Client: The target is a DksA C4-type domain-containing protein from Methylophaga.

Target sequence: MRKELAEKIYQRCPIIYRGVNDGPKKNLMCFGFECSSGWFEMIFMLSEAVEKLAREKQRQGIDEEELPIVIQVKEKFGGLRFYVQNSSEEVNDLIAMAEQSSYGICEICGAAGGLMKAGPVMMTRCQKHMRSFQD

Starting minibinder: SDEELKKKERDDLSYYEIKGKELVEALKEDRSNKEARRELIEIFKTVRDFKYVDKQSKKAMQYLIKMLENHEKNGIPLSEEEVQNIAKVVGDLV

Predicted starting complex, target first:
Amino acid sequence: MRKELAEKIYQRCPIIYRGVNDGPKKNLMCFGFECSSGWFEMIFMLSEAVEKLAREKQRQGIDEEELPIVIQVKEKFGGLRFYVQNSSEEVNDLIAMAEQSSYGICEICGAAGGLMKAGPVMMTRCQKHMRSFQD
Amino acid sequence: SDEELKKKERDDLSYYEIKGKELVEALKEDRSNKEARRELIEIFKTVRDFKYVDKQSKKAMQYLIKMLENHEKNGIPLSEEEVQNIAKVVGDLV
């Protein structure tokens, strides 16, 4: 994902992305969003929804250590993986919906796409971006 | 227990993803790097034998093991596409 898009997500969602600078032994978000920029809007909407739930818990007096925290966000086998510690049923439902949607969204450009195989790997692409590896 | 093994394998996968990314950067700098190639073979063979790694990951690693061993035998540098395939599978470890 392009750095300027990732920065927008971090600025909008400071609670759930608070671990981005904790180093790789604690939080794999040091690698950033390990996908192409076509999934920016989906990840942004998911992140905002999870951030809202985290703010509600914070307002209830829940300690920062117990608030939802994003551990890693990446593409795996053509689908979104959004790994959260201190999750909840509501957060898990949001993640599952986004993962399901990701199989229909081209990772490169965000247009309607489908899951495909390219050599040893799987990816989700529209017709224009078939077999493209990069953002 | 199975839960202890599952946790140990997940922790090991995080370590191997970090190490694998370093090795991928070495291959981007020198596509004939023999040490990086050999270390990646060892990582993929180790993870292939994990209990809690999905079948698709194991198939991709087996493909890359065969490809890397072929390059080891023939001495031909990896192609840019081959390095990208390695990077993708390394990024899929966790």

Consultant: Every structure and binding change discussed here is a computational prediction, not a measurement.

Client: The binder's Gln56, in helix 3, rests against the target's Phe77 and Met122. What does Q56Y do?

Consultant: The modelled interaction hardly changes, so the starting design remains the template. Tyrosine keeps both contacts, reaches target Lys117 and hydrogen-bonds to the backbone of Pro120 and Met122. Why these additions bring no gain is unclear.

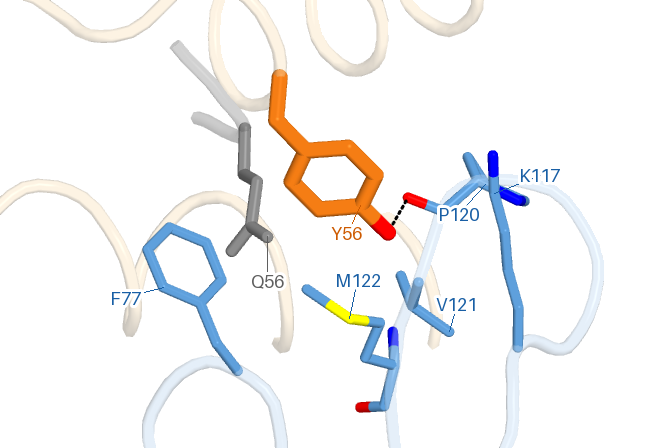
Q56Y, with the old side chain gray, the new one orange, and target Phe77, Lys117, Pro120, Val121 and Met122 blue. In every panel, a dashed line is a polar contact in that particular model; a bond that most other predictions lack is treated as absent in the text.

Client: And K21E? In helix 1, Lys21 touches target Phe31 and forms a salt bridge with Glu34.

Consultant: It is predicted to be harmless, but is not adopted. Glutamate finds no steady partner, and binder Glu17 and Lys88 lose polar contacts too. The contacts don't explain this tolerance.

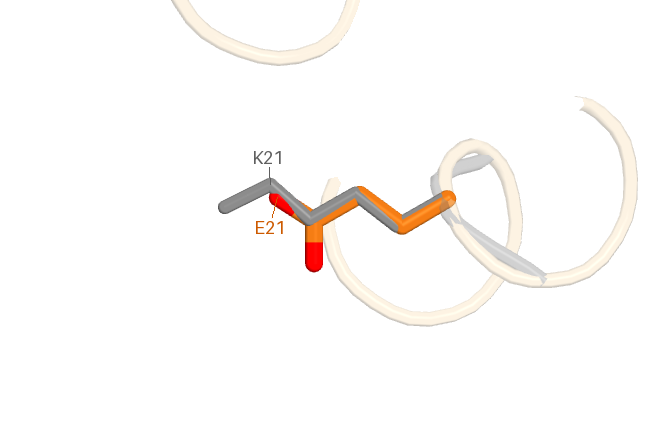
K21E, with the old binder overlaid on the new pose and no target residue near enough to draw.

Client: Tyr63 in helix 3 lies against target Pro120. How does Y63R fare?

Consultant: This mutant is less likely to bind, by the model, and has no reliable pose. A charged side chain may be a poor partner for proline's nonpolar ring.

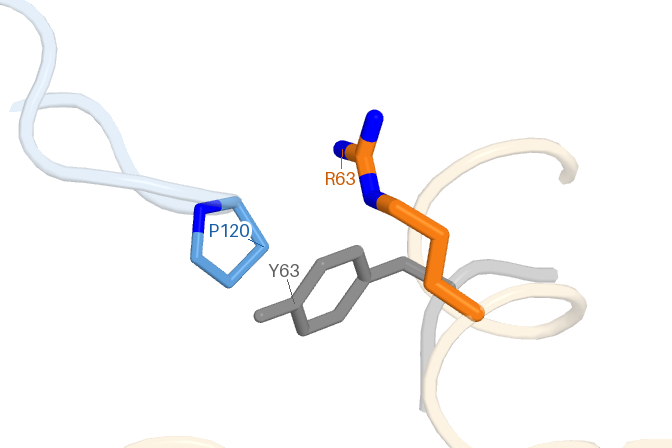
Y63R beside target Pro120.

Client: What about Q56M, where glutamine meets target Phe77 and Met122?

Consultant: Predicted binding stays level, and the template stands. Methionine touches the same pair, suggesting that glutamine's amide is dispensable.

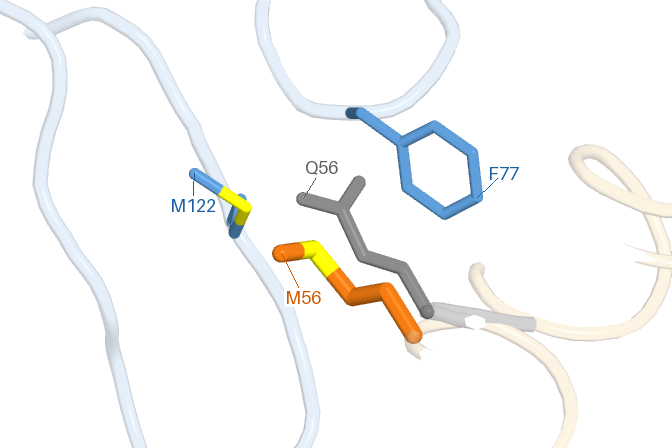
Q56M with target Phe77 and Met122.

Client: The backbone of Gly91, in helix 4, hydrogen-bonds to target Lys74. What happens with G91Y?

Consultant: The modelled interaction gets weaker. The mutant cannot be placed with confidence, so it is only a guess that the ring lacks room where glycine fits.

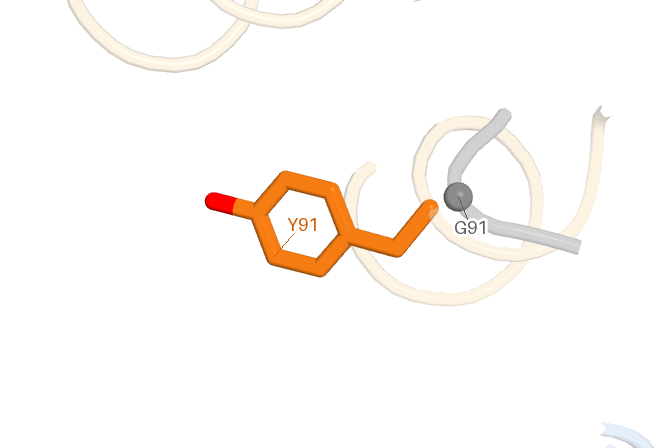
G91Y, with no target residue close enough to show.

Client: The binder's terminal Val94 makes backbone hydrogen bonds to target Lys76 and Tyr83. Does V94Q matter?

Consultant: Not appreciably, by the model, so valine stays. Both bonds survive, probably because glutamine fits without disturbing the main chain.

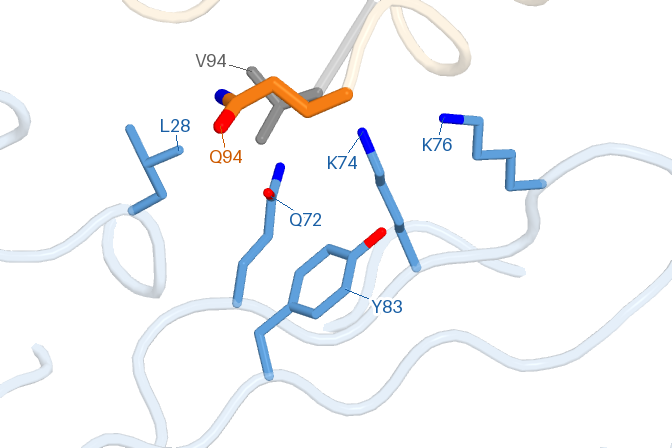
V94Q among target Leu28, Gln72, Lys74, Lys76 and Tyr83.

Client: Asp92 in helix 4 sits near target Glu75 and leans on Lys76, which its backbone also hydrogen-bonds. What of D92N?

Consultant: The modelled interaction gets stronger, and this mutant becomes the template. Asparagine keeps both contacts with Lys76. It is similar in shape to aspartate but neutral, so the gain likely comes from ending the repulsion with Glu75.

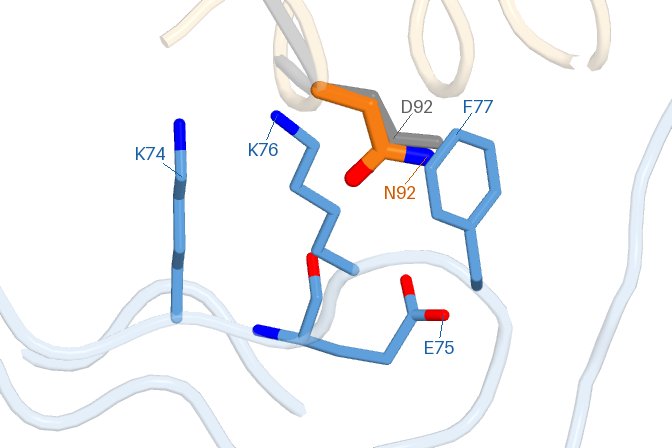
D92N with target Lys74, Glu75, Lys76 and Phe77.

Client: Glu17 in helix 1 hydrogen-bonds to target Gln72, pairs with Lys74 and lies close to Glu34. What does E17K do?

Consultant: It is predicted to be helpful and joins D92N in the template. Lys17 gives up the old bonds, lies against target Phe31 and forms a salt bridge with Glu34. Turning repulsion into attraction plausibly explains the gain, though other contacts shift as well. Binder Arg10, Asp54 and Val94 gain contacts with target Leu28, Lys76 and Gln72, respectively, while binder Ile18 and Lys21 lose some packing.

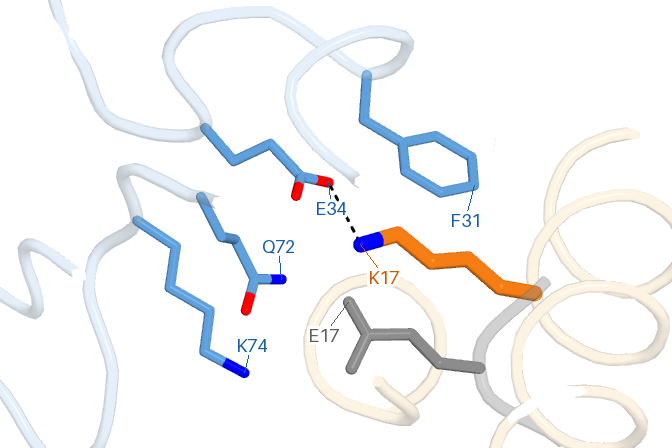
E17K with target Phe31, Glu34, Gln72 and Lys74.

Client: Y63F removes the hydroxyl from the ring touching target Pro120. Is there an effect?

Consultant: The prediction is much the same, and tyrosine is retained. Phenylalanine still meets the proline, so the hydroxyl seems to add little.

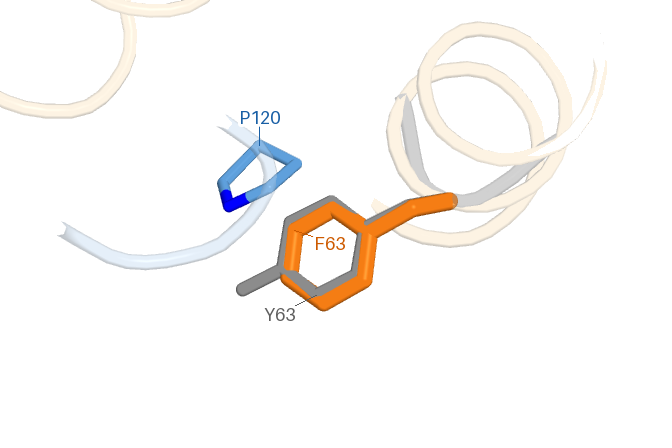
Y63F next to target Pro120.

Client: Asn85 in helix 4 contacts target Pro120 and Phe133. How about N85W?

Consultant: By the model, this mutant is more likely to bind, and it becomes the template. Tryptophan keeps both partners and extends over target Ala118 and Gly119, while binder Leu64 also comes against Pro120. The broad indole probably covers this largely nonpolar surface better than a small amide can.

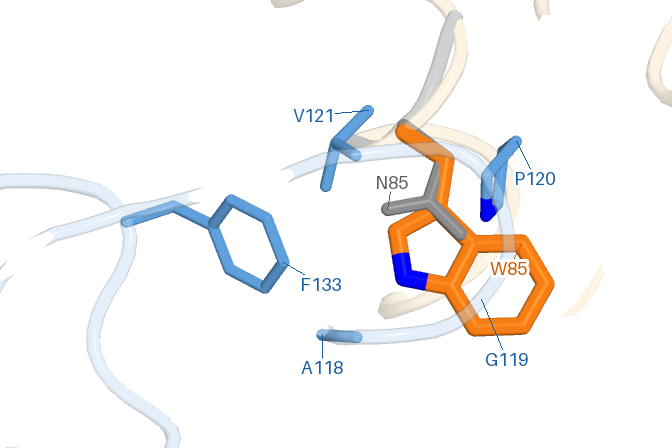
N85W with target Ala118, Gly119, Pro120, Val121 and Phe133.

Client: What if Y63V takes away the aromatic ring facing target Pro120?

Consultant: That is predicted to be harmless, leaving the template as it is. Valine also reaches the proline, so a modest nonpolar group appears sufficient.

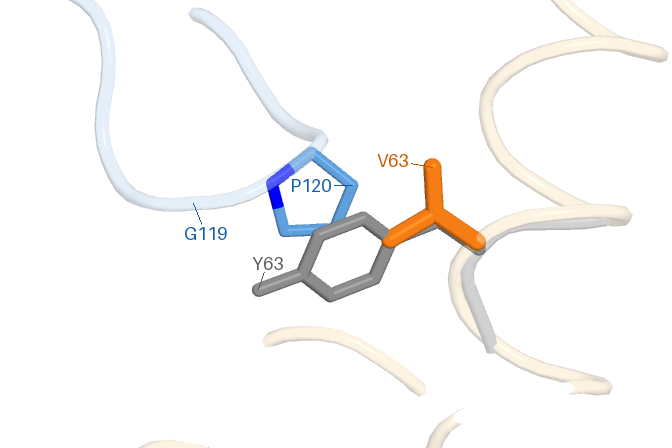
Y63V near target Gly119 and Pro120.

Client: Binder Val94 now touches target Leu28, with backbone hydrogen bonds to Gln72 and Lys74. What does V94F change?

Consultant: The modelled interaction weakens. The Leu28 and Gln72 contacts persist, but the bond to Lys74 is gone. The bulky ring may push the chain's end out of position.

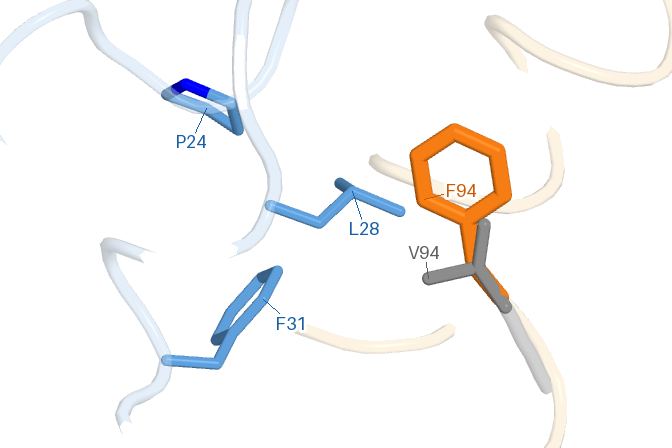
V94F with target Pro24, Leu28 and Phe31.

Client: And Y63F on the template carrying Trp85, where Tyr63 still meets target Pro120?

Consultant: Predicted binding is again about equal, so tyrosine stays. The proline contact holds, presumably through the ring alone.

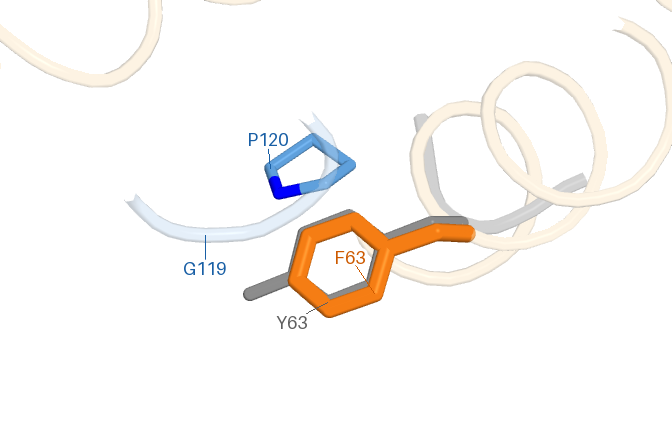
Y63F alongside target Gly119 and Pro120.

Client: Lys88 in helix 4 pairs with target Glu75, touches Val121 and hydrogen-bonds to the Met122 backbone. How does K88T do?

Consultant: The replacement is predicted to be harmless, though it is not carried forward. Threonine keeps only the Val121 contact. Gains elsewhere may compensate, including a salt bridge from binder Glu81 to target Arg131 and contact between binder Trp85 and target Val121.

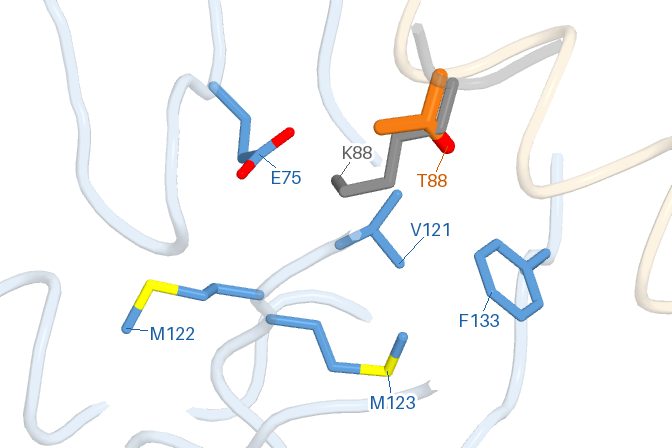
K88T among target Glu75, Val121, Met122, Met123 and Phe133.

Client: What about K17R, at the lysine engaging target Phe31 and Glu34?

Consultant: The modelled interaction holds steady, and lysine remains. Arginine keeps the salt bridge but leaves Phe31, as does binder Ile18, and binder Lys21 loses its bridge to Glu34. Positive charge at position 17 seems to matter more than those details.

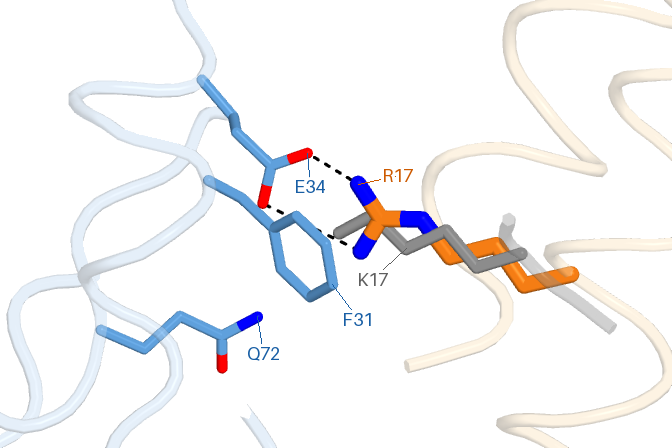
K17R with target Phe31, Glu34 and Gln72.

Client: Binder Trp85 spans target Ala118, Gly119, Pro120 and Phe133. What follows from W85M?

Consultant: It is predicted to be harmful. Methionine holds on to Phe133 alone, although binder Lys88 now reaches target Met123. Being nonpolar is apparently not enough: like asparagine, methionine lacks the breadth to cover this loop.

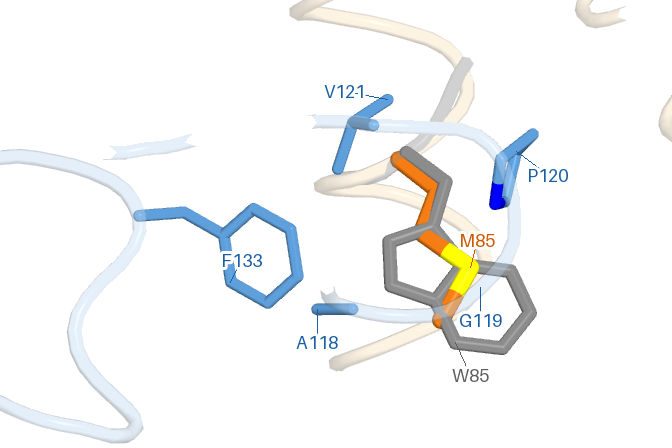
W85M with target Ala118, Gly119, Pro120, Val121 and Phe133.

Client: Ile18 in helix 1 sits against target Phe31. And I18V?

Consultant: The model finds little difference, so isoleucine stays. Valine still touches the ring, which suggests the extra carbon is unnecessary.

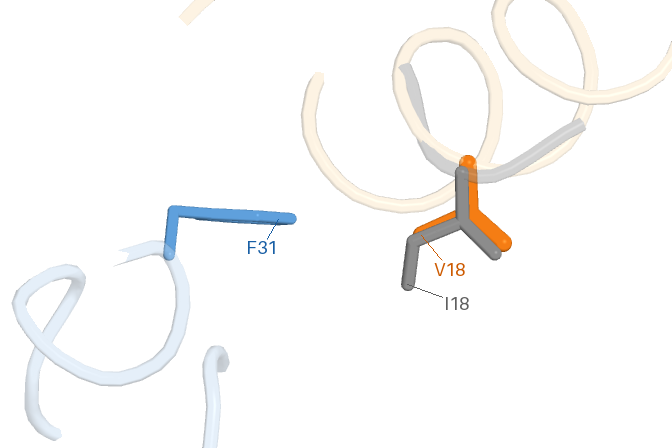
I18V beside target Phe31.

Client: K17Q puts a neutral side chain where lysine meets target Phe31 and Glu34. What is the result?

Consultant: Binding becomes less likely, by the model. Glutamine makes no lasting contact, and binder Ile18 and Lys21 lose their hold on Phe31 and Glu34, respectively. The arginine mutant tolerates those same neighboring losses, which points to the missing charge as the likely cause.

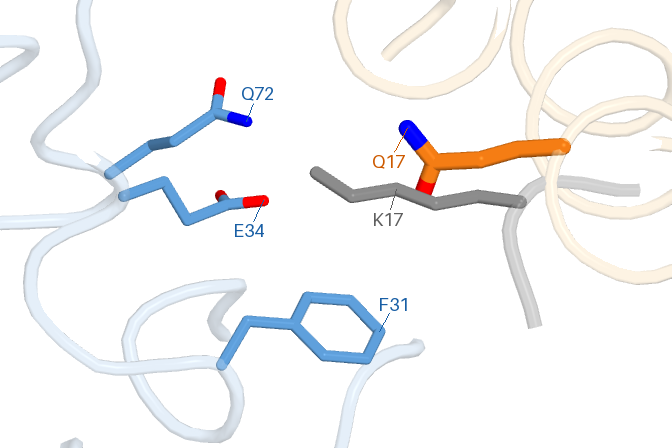
K17Q with target Phe31, Glu34 and Gln72.

Client: Leu64 in helix 3 contacts target Pro120. What does L64Q do?

Consultant: Predicted binding is essentially unchanged, and the template is kept. Glutamine only grazes the proline, but binder Trp85 gains a hydrogen bond to the backbone of target Ala118 and touches Val121, perhaps offsetting the loss.

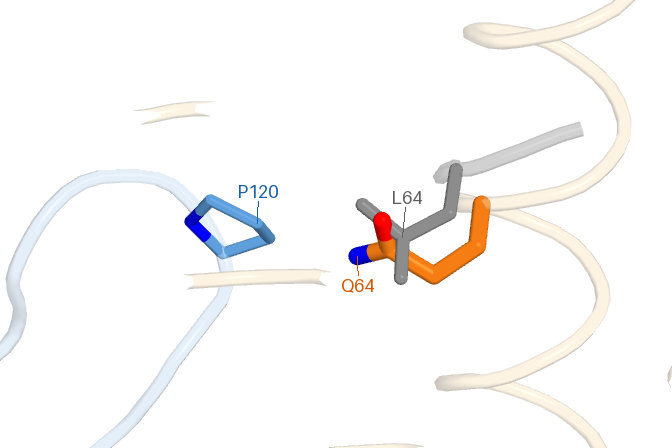
L64Q near target Pro120.

Client: Which design ranks highest overall?

Consultant: The one combining E17K, N85W and D92N. Its modelled interaction is far stronger than the starting design's, and its interface is predicted with confidence.

Its sequence: SDEELKKKERDDLSYYKIKGKELVEALKEDRSNKEARRELIEIFKTVRDFKYVDKQSKKAMQYLIKMLENHEKNGIPLSEEEVQWIAKVVGNLV

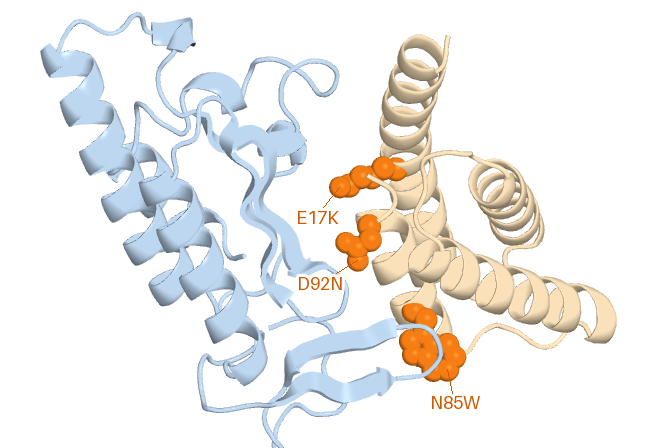
The whole final complex, with the target pale blue, the binder pale orange and side chains that differ from the start as orange spheres.

Client: So what does this target want from a binder?

Consultant: The predictions favor a positive side chain, lysine or arginine, at binder position 17 facing target Glu34. They also favor a broad tryptophan at 85 across the target's Ala118 to Pro120 loop and Phe133, and neutral asparagine at 92 near target Glu75. At 63, tyrosine, phenylalanine and valine all suit target Pro120. Binder positions 18, 21, 56, 64 and 88 line the interface but tolerate the individual replacements tried.

The model disfavors acidic residues at 17 and 92, glutamine at 17, smaller side chains at 85 and arginine at 63. It also argues against bulky aromatic rings at 91 and 94, where the binder's backbone approaches the target strand carrying Gln72 and Lys74.